User: The target is a MarR family winged helix-turn-helix transcriptional regulator from Pelagibacterium, possibly just one domain of it.

Target: MTFAFFDCLVLNTVMAARALTRRYDKVLRPFEISVIQFTVLMTVKNSPRMSVNSMAARISMDRTTLLRNLEPLNKRGLVVAARPEKGNVRHYELTEDGAALLDDILPLWRESQVELRALVADPGAEDFLCGLRALTAGEVGDHADA

Starting minibinder: MLTKKEIKVFKQYLKIEIALENGDADYKQLQEVLDLYDEHKLKSPEFQKYDRLFNKFEDNGYGVEDFYKYFEKNVAQ

This is the structural model for those sequences.
């Protein structure tokens, strides 16, 4: 079986990621955060009491990359490190300002999701997501913690 | 065994994580320390071993300060 180069899955996934990043940068520009920073804020929101290592693994990000993105968000007062009652592992939480910022962004994010899902209506958004998750499964299973 | 240079880099990294958690991290210093940490992690299997051990400490409820004490006592001697 032969494959045309411009049908390469790696090439097309990278091209899609670049295009989606540019699309979201336009939506996020008025809020002065990057796509990565938005992803980190949403991960903090949806990962209560989760360690930095576990949050990074959840979104296939290196721990150090996550730390680089948490620092400016912390400096802006959008997230804060908090210590649980039990143990010494700190986790990150949204501040009131962080939550308010996400409340302003989320309607635009939802509108963008509707538009994107229409673009992949063949084979359908759920089948498309299934394929993407299969491609990332090796990275999710690659972290040292079981 | 970690080299003396690797021990210094790992300790700098743990200190910057502690500073970041306390809201005291200097942004320029953070970037420099993380760059060195990532460089050594890519080059050294022994360094990677201790990175994984640190992650296991955290997953078992031990914070970065707990691992720093362990590292000072058992590795950085």
């Amino acid at each position: 079986m032969t494959f045309a180069f411009f049908d390469c899955l790696v090439l097309n996934t990278v091209m899609a990621a670049r295009a989606l990043t540019r699309r979201y940068d336009k939506v996020l520009r008025p809020f002065e955060i990057s796509v990565i920073q938005f992803t980190v804020l949403m991960t903090v929101k949806n990962s209560p009491r989760m360690s930095v290592n576990s949050m990074a693994a959840r979104i296939s990000m290196d721990r150090t990359t996550l730390l680089r993105n948490l620092e400016p968000l912390n400096k802006r007062g959008l997230v804060v490190a908090a210590r649980p009652e039990k143990g010494n592992v700190r986790h990150y939480e949204l501040t009131e300002d962080g939550a308010a910022l996400l409340d302003d962004i989320l309607p635009l994010w939802r509108e963008s999701q509707v538009e994107l899902r229409a673009l992949v209506a063949d084979p359908g958004a759920e089948d498309f997501l299934c394929g993407l998750r299969a491609l990332t499964a090796g990275e999710v299973g690659d972290h040292a913690d079981a | 065994m970690l080299t003396k240079k690797e021990i210094k880099v790992f300790k700098q990294y743990l200190k910057i994580e502690i500073a970041l958690e306390n809201g005291d991290a200097d942004y320029k210093q953070l970037q420099e320390v993380l760059d060195l940490y990532d460089e050594h992690k890519l080059k050294s299997p022994e360094f990677q071993k201790y990175d994984r051990l640190f992650n296991k400490f955290e997953d078992n409820g031990y914070g970065v300060e707990d691992f720093y004490k362990y590292f000072e006592k058992n590795v950085a001697q």

Expert: Every structure and binding outcome here is a computer prediction rather than a measurement.

User: In the first round, is E58M expected to keep, gain or lose binding? The binder's E58, in helix 3, forms a salt bridge with target R63 and hydrogen-bonds to the backbone of target N53.

Expert: It is likely to lose binding, so the starting sequence remains the working design. The variant cannot be placed reliably on the target. Methionine has similar reach but no charge, which probably costs both polar links.

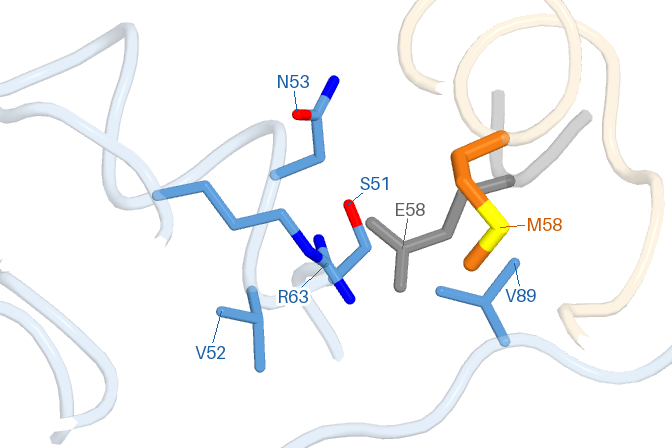
E58M near target N53 and R63, with the old side chain gray, the new one orange and target residues blue. Throughout, dashed lines are the polar contacts of just the one model drawn; the text goes by what most predictions agree on, which may be fewer bonds.

User: Is E58F bad news, with a ring replacing that same link to N53 and R63?

Expert: Yes, predicted binding suffers badly, again without a trustworthy bound structure. A bulky, uncharged ring seems a poor substitute for the carboxylate.

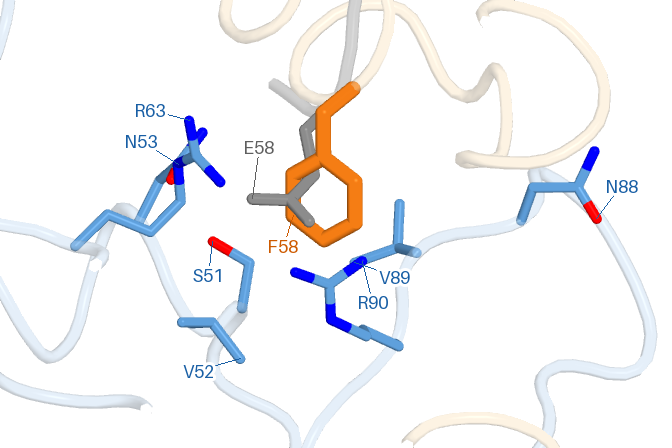
E58F with target S51, N53, R63 and V89.

User: Any benefit from F54I? The binder's F54, also in helix 3, rests against target R63.

Expert: Yes, a predicted benefit, and it enters the working design. I54 only grazes R63. The smaller side chain may give the arginine room to settle among its polar partners, though the contacts alone don't explain the gain.

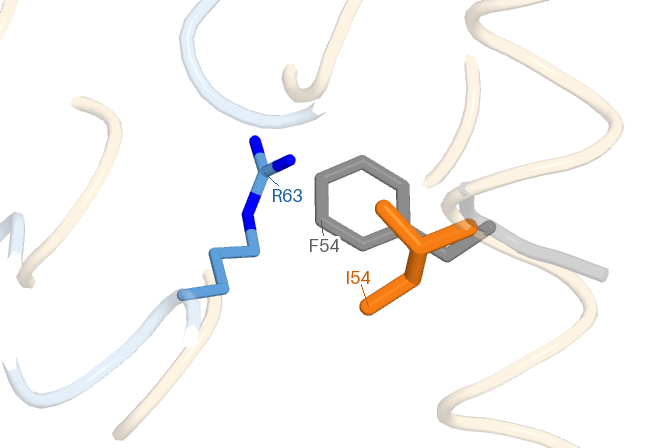
F54I beside target R63.

User: What is expected of Y27H? The binder's Y27, in helix 2, lies against target E71 and P72.

Expert: It is likely to gain binding, so it is carried forward too. H27 gives up P72 but stays against E71 and now hydrogen-bonds to it. The compact ring appears to put a donor within reach of the target's carboxylate.

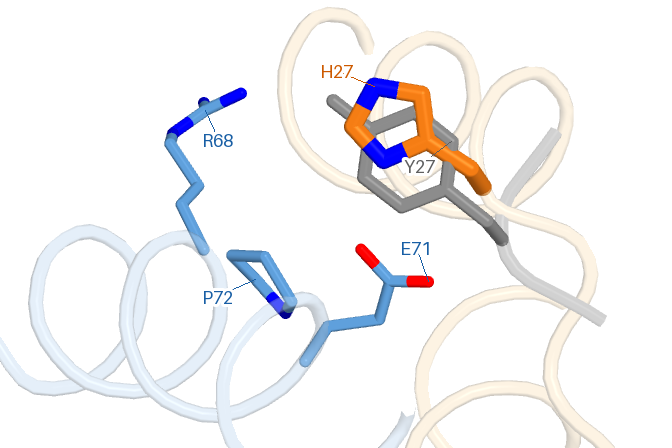
Y27H with target R68, E71 and P72.

User: Does E58F hurt in this updated design? Here E58 pairs with target R63 and leans on target V89.

Expert: Yes, modelled binding drops sharply. F58 sits against target N53, and the salt bridge is gone. Target R63 also loses binder E17, turning to binder Y37, D51 and N55, while binder D66 releases target N88. Those new partners apparently cannot make up for the original arrangement.

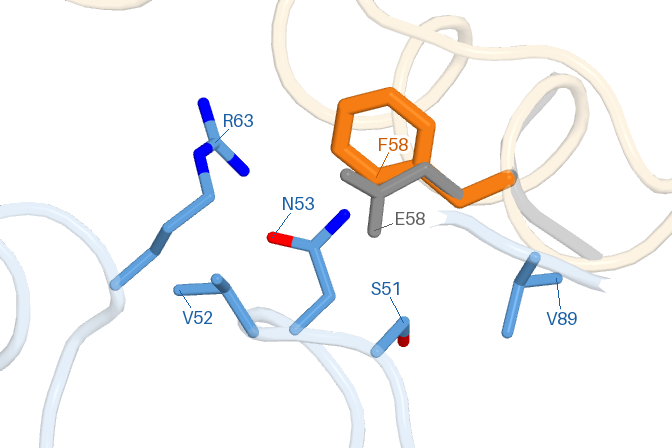
E58F among target N53, R63 and V89.

User: Anything to gain from A25Y? The binder's A25, in the loop after helix 1, has a backbone hydrogen bond to target K75.

Expert: Nothing. It is a large predicted liability. Y25 touches and hydrogen-bonds to target E71, but the K75 bond disappears. The big ring may keep the loop from lying close to the target.

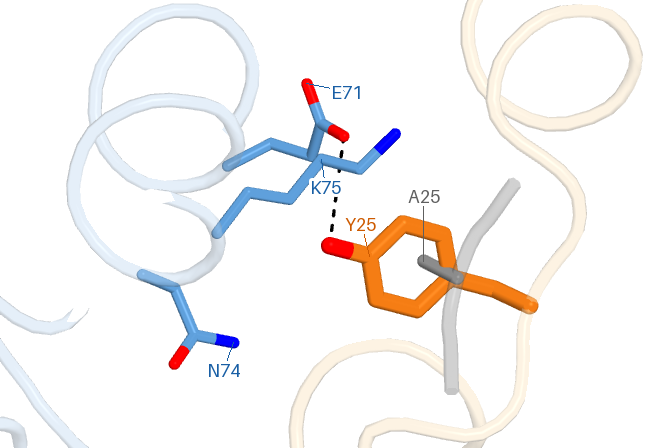
A25Y with target E71, N74 and K75.

User: Should L30I keep, gain or lose binding? The binder's L30, in helix 2, contacts target E71.

Expert: It is likely to lose binding. I30 still meets E71, but its surroundings shift. Binder Q31 trades its bond with target R68 for bonds to that residue's backbone and to E71. Binder H27 reaches target K75, binder A25 loses its bond there, and binder L20 leaves target L67. Branching close to the backbone may disturb how the helices sit.

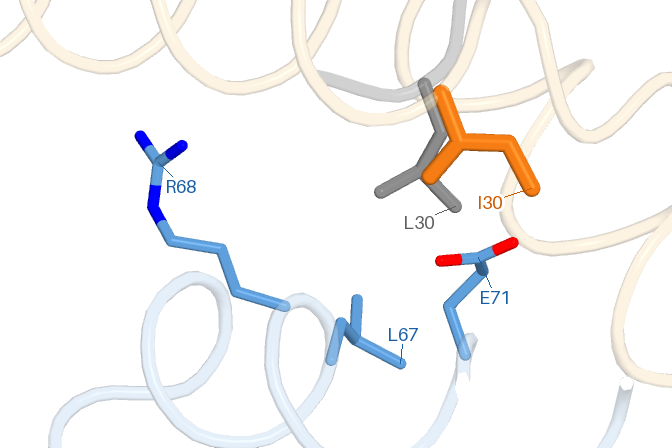
L30I with target L67, R68 and E71.

User: Is E17S trouble? The binder's E17, in helix 1, makes a salt bridge to target R63 and lies against target L67.

Expert: No, the prediction is about neutral, and the working design keeps E17. Serine hardly reaches either residue. This salt bridge looks dispensable, perhaps because binder E58 already supplies R63 with a negative charge.

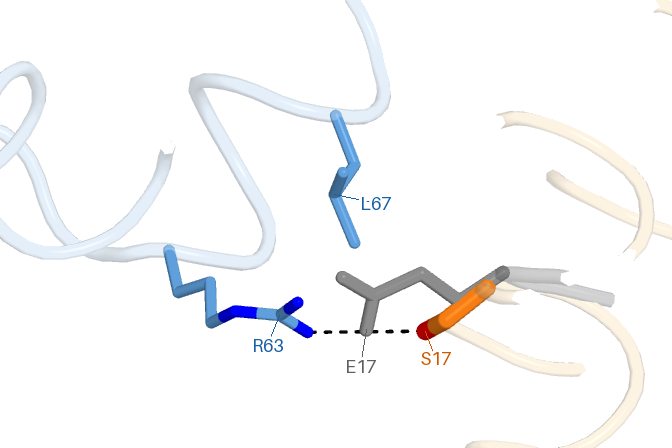
E17S facing target R63 and L67.

User: Any advantage in H27L? The binder's H27 both touches target E71 and hydrogen-bonds to it.

Expert: None, and the predicted loss is large. Leucine keeps the contact but cannot form the bond. Binder Q31 also loses its bond to target R68, and binder D66 lets go of target N88. Histidine outdoes both tyrosine and leucine here, which suggests that its bond to E71 matters more than nonpolar bulk.

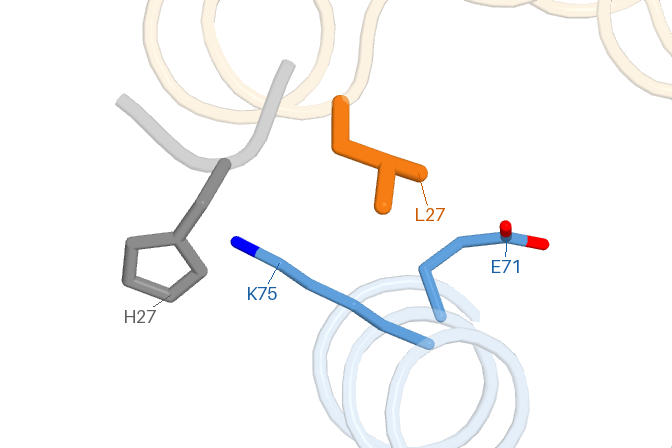
H27L near target E71 and K75.

User: What is the expectation for G63W? The binder's G63, in the loop before helix 4, just brushes target N88 and V89.

Expert: It is likely to lose binding. The tryptophan lies against target R83 and R90, and binder E58 gains a bond to the backbone of target V52. However, binder D66 loses target N88, and binder A25 loses target K75. The ring plausibly nudges the binder away from better contacts.

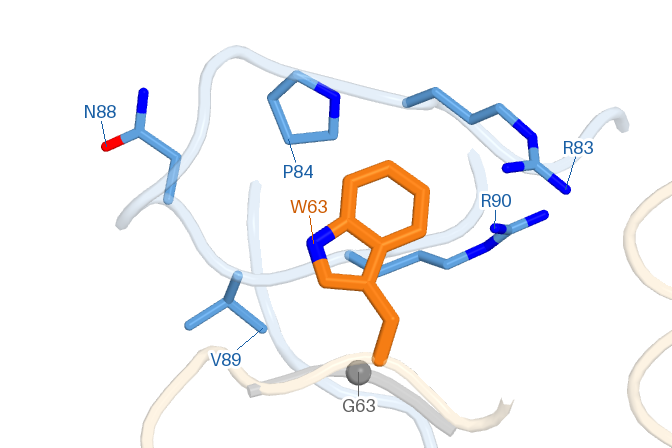
G63W with target R83, N88, V89 and R90.

User: Is E21F bad for binding? The binder's E21, in helix 1, touches target A81 and R90, with both a salt bridge and a backbone hydrogen bond to R90.

Expert: No, predicted binding is about the same, so E21 stays. F21 keeps both contacts and the backbone bond, and adds target V52 and Y92. Binder E65 takes over the salt bridge to R90. The extra packing and substitute acid may offset the lost charge.

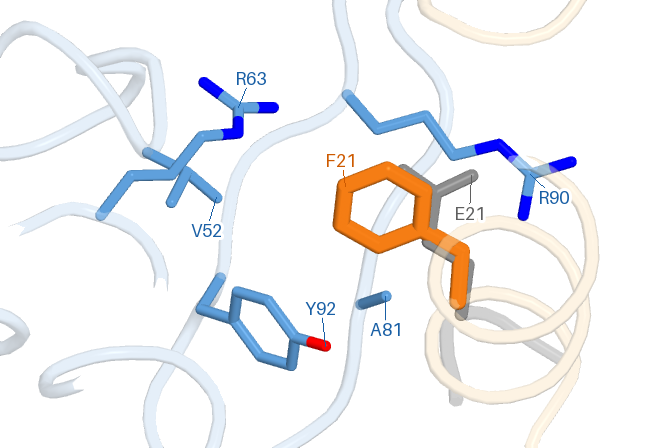
E21F among target V52, A81, R90 and Y92.

User: Any benefit from A25K, at the alanine with the backbone bond to target K75?

Expert: No, it is a major liability in the model. K25 lies along target N74 and K75 without that bond. Binder E58 also loses its salt bridge to target R63, which turns to binder D51 and N55. Charge repulsion from K75 could contribute, but since uncharged tyrosine also does poorly, size is the likelier shared cause.

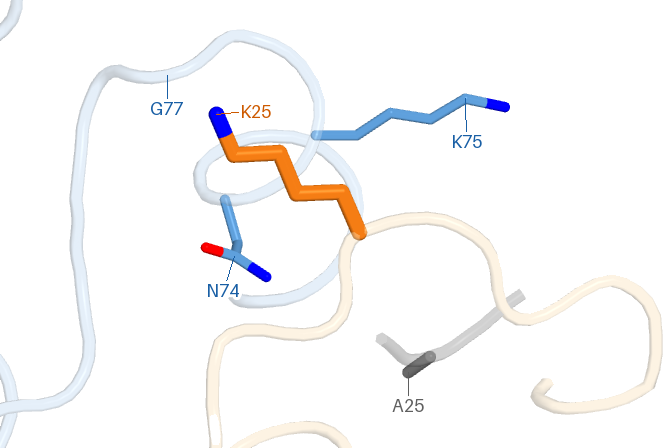
A25K near target N74 and K75, with the old binder laid onto the new pose.

User: Is L34K expected to keep, gain or lose binding? The binder's L34, in helix 2, nestles against target T64, L67 and R68, with a backbone hydrogen bond to R68.

Expert: It is likely to lose a great deal, and no dependable binding arrangement emerges. Lysine would presumably bury a positive charge beside R68, where leucine offers a snug nonpolar fit.

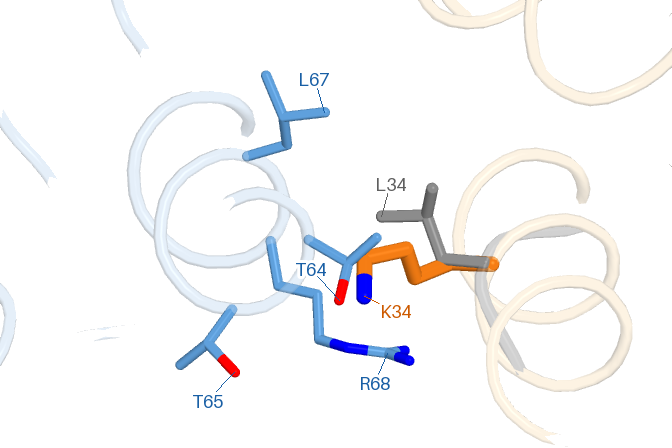
L34K near target T64, L67 and R68, with the variant laid onto the earlier design's pose.

User: Does Q29E do harm? The binder's Q29, in helix 2, has no consistent contact with the target.

Expert: No, good news: predicted binding rises, and the replacement joins the working design. E29 has no consistent contact either, so contacts don't explain this. An effect on the helix or on overall charge is possible, but speculative.

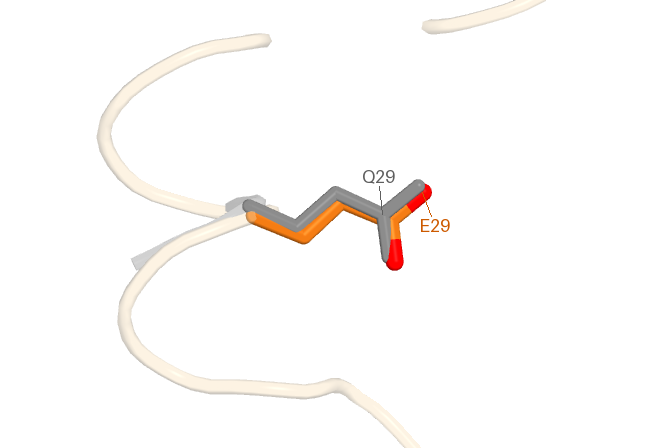
Q29E, with no target residue close enough to be drawn.

User: Any gain from L20K? The binder's L20, in helix 1, sits against target L67 and E71.

Expert: None. Predicted binding falls steeply, and the variant's position on the target is uncertain. Lysine could in principle pair with E71, but the site seems to need a hydrophobic side chain covering L67.

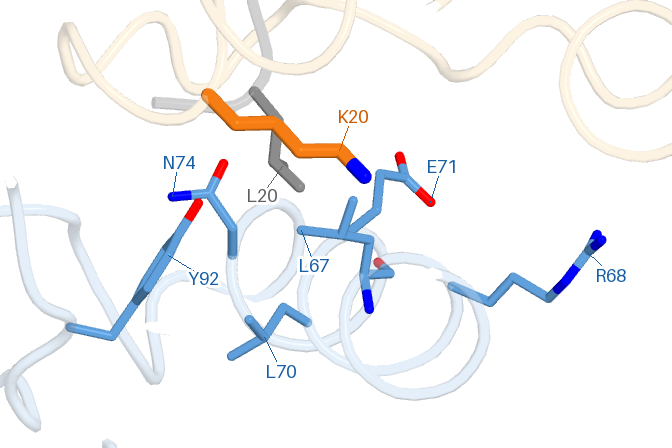
L20K near target L67 and E71, with the variant laid onto the earlier design's pose.

User: How is G61Y expected to fare? The binder's G61, in the loop after helix 3, shares a backbone-to-backbone hydrogen bond with target N88.

Expert: It is likely to keep binding at about the same level, so G61 stays. Y61 makes the same bond and adds no contact. The side chain probably matters little because the main chain does the work.

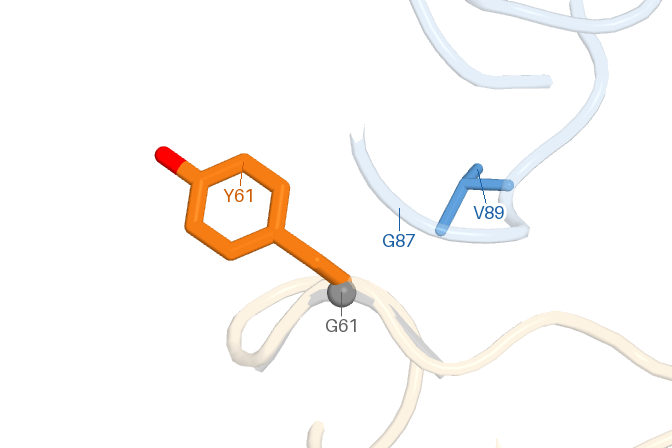
G61Y near target G87 and V89.

User: Is E58F bad news in the current working design? Binder E58 now hydrogen-bonds to target S51 and the N53 backbone, pairs with R63 and touches V89.

Expert: Yes, predicted binding suffers. F58 rests against N53 and R63 but makes none of the polar links. Binder D59 gains a bond to N53 as binder N55 loses one, and binder E21 leaves target A81. Packing by the ring seems unable to replace the carboxylate in any background tried.

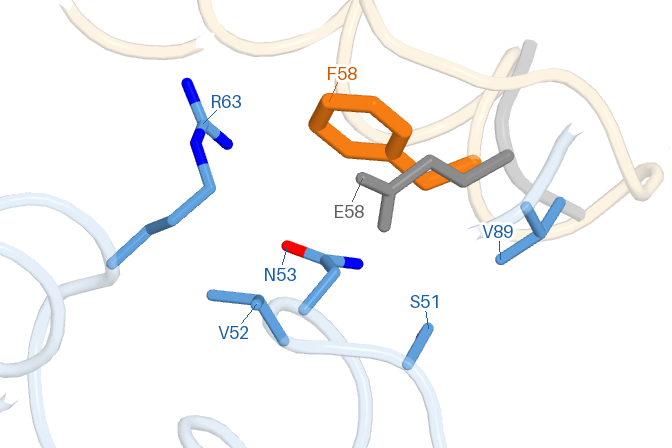
E58F alongside target S51, N53, R63 and V89.

User: Which design comes out best overall?

Expert: The one carrying Y27H/Q29E/F54I. It is predicted to bind far better than the start, and its interface is modelled with confidence.

Final design: MLTKKEIKVFKQYLKIEIALENGDADHKELQEVLDLYDEHKLKSPEFQKYDRLINKFEDNGYGVEDFYKYFEKNVAQ

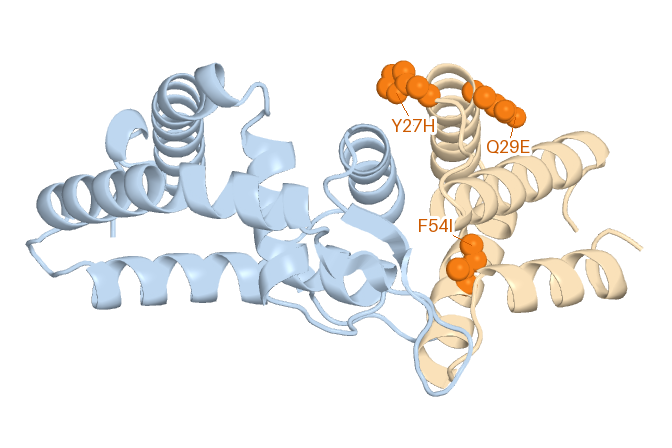
The whole final complex, with the target pale blue, the binder pale orange and the side chains that differ from the start as orange spheres.

User: What does this target want from a binder?

Expert: The predictions favor leucines at binder positions 20 and 34, against the target helix running from R63 to K75, and leucine over isoleucine at 30. Around them, they favor glutamate at 58 for target R63, S51 and N53, histidine at 27 for target E71, and a small residue at 25 whose backbone can reach target K75. Isoleucine is preferred to phenylalanine at 54 and glutamate to glutamine at 29, for less clear reasons.

Binder Q31, D35 and D38 engage target R68, and binder D66 holds target N88, though no replacement tests them directly. Binder positions 17, 21 and 61 tolerate the replacements tried, without a predicted gain.

The predictions argue against lysine at 20 or 34, nonpolar residues at 58, leucine at 27, and large side chains at 25 or 63. New contacts from a larger side chain tend not to help when they displace existing hydrogen bonds.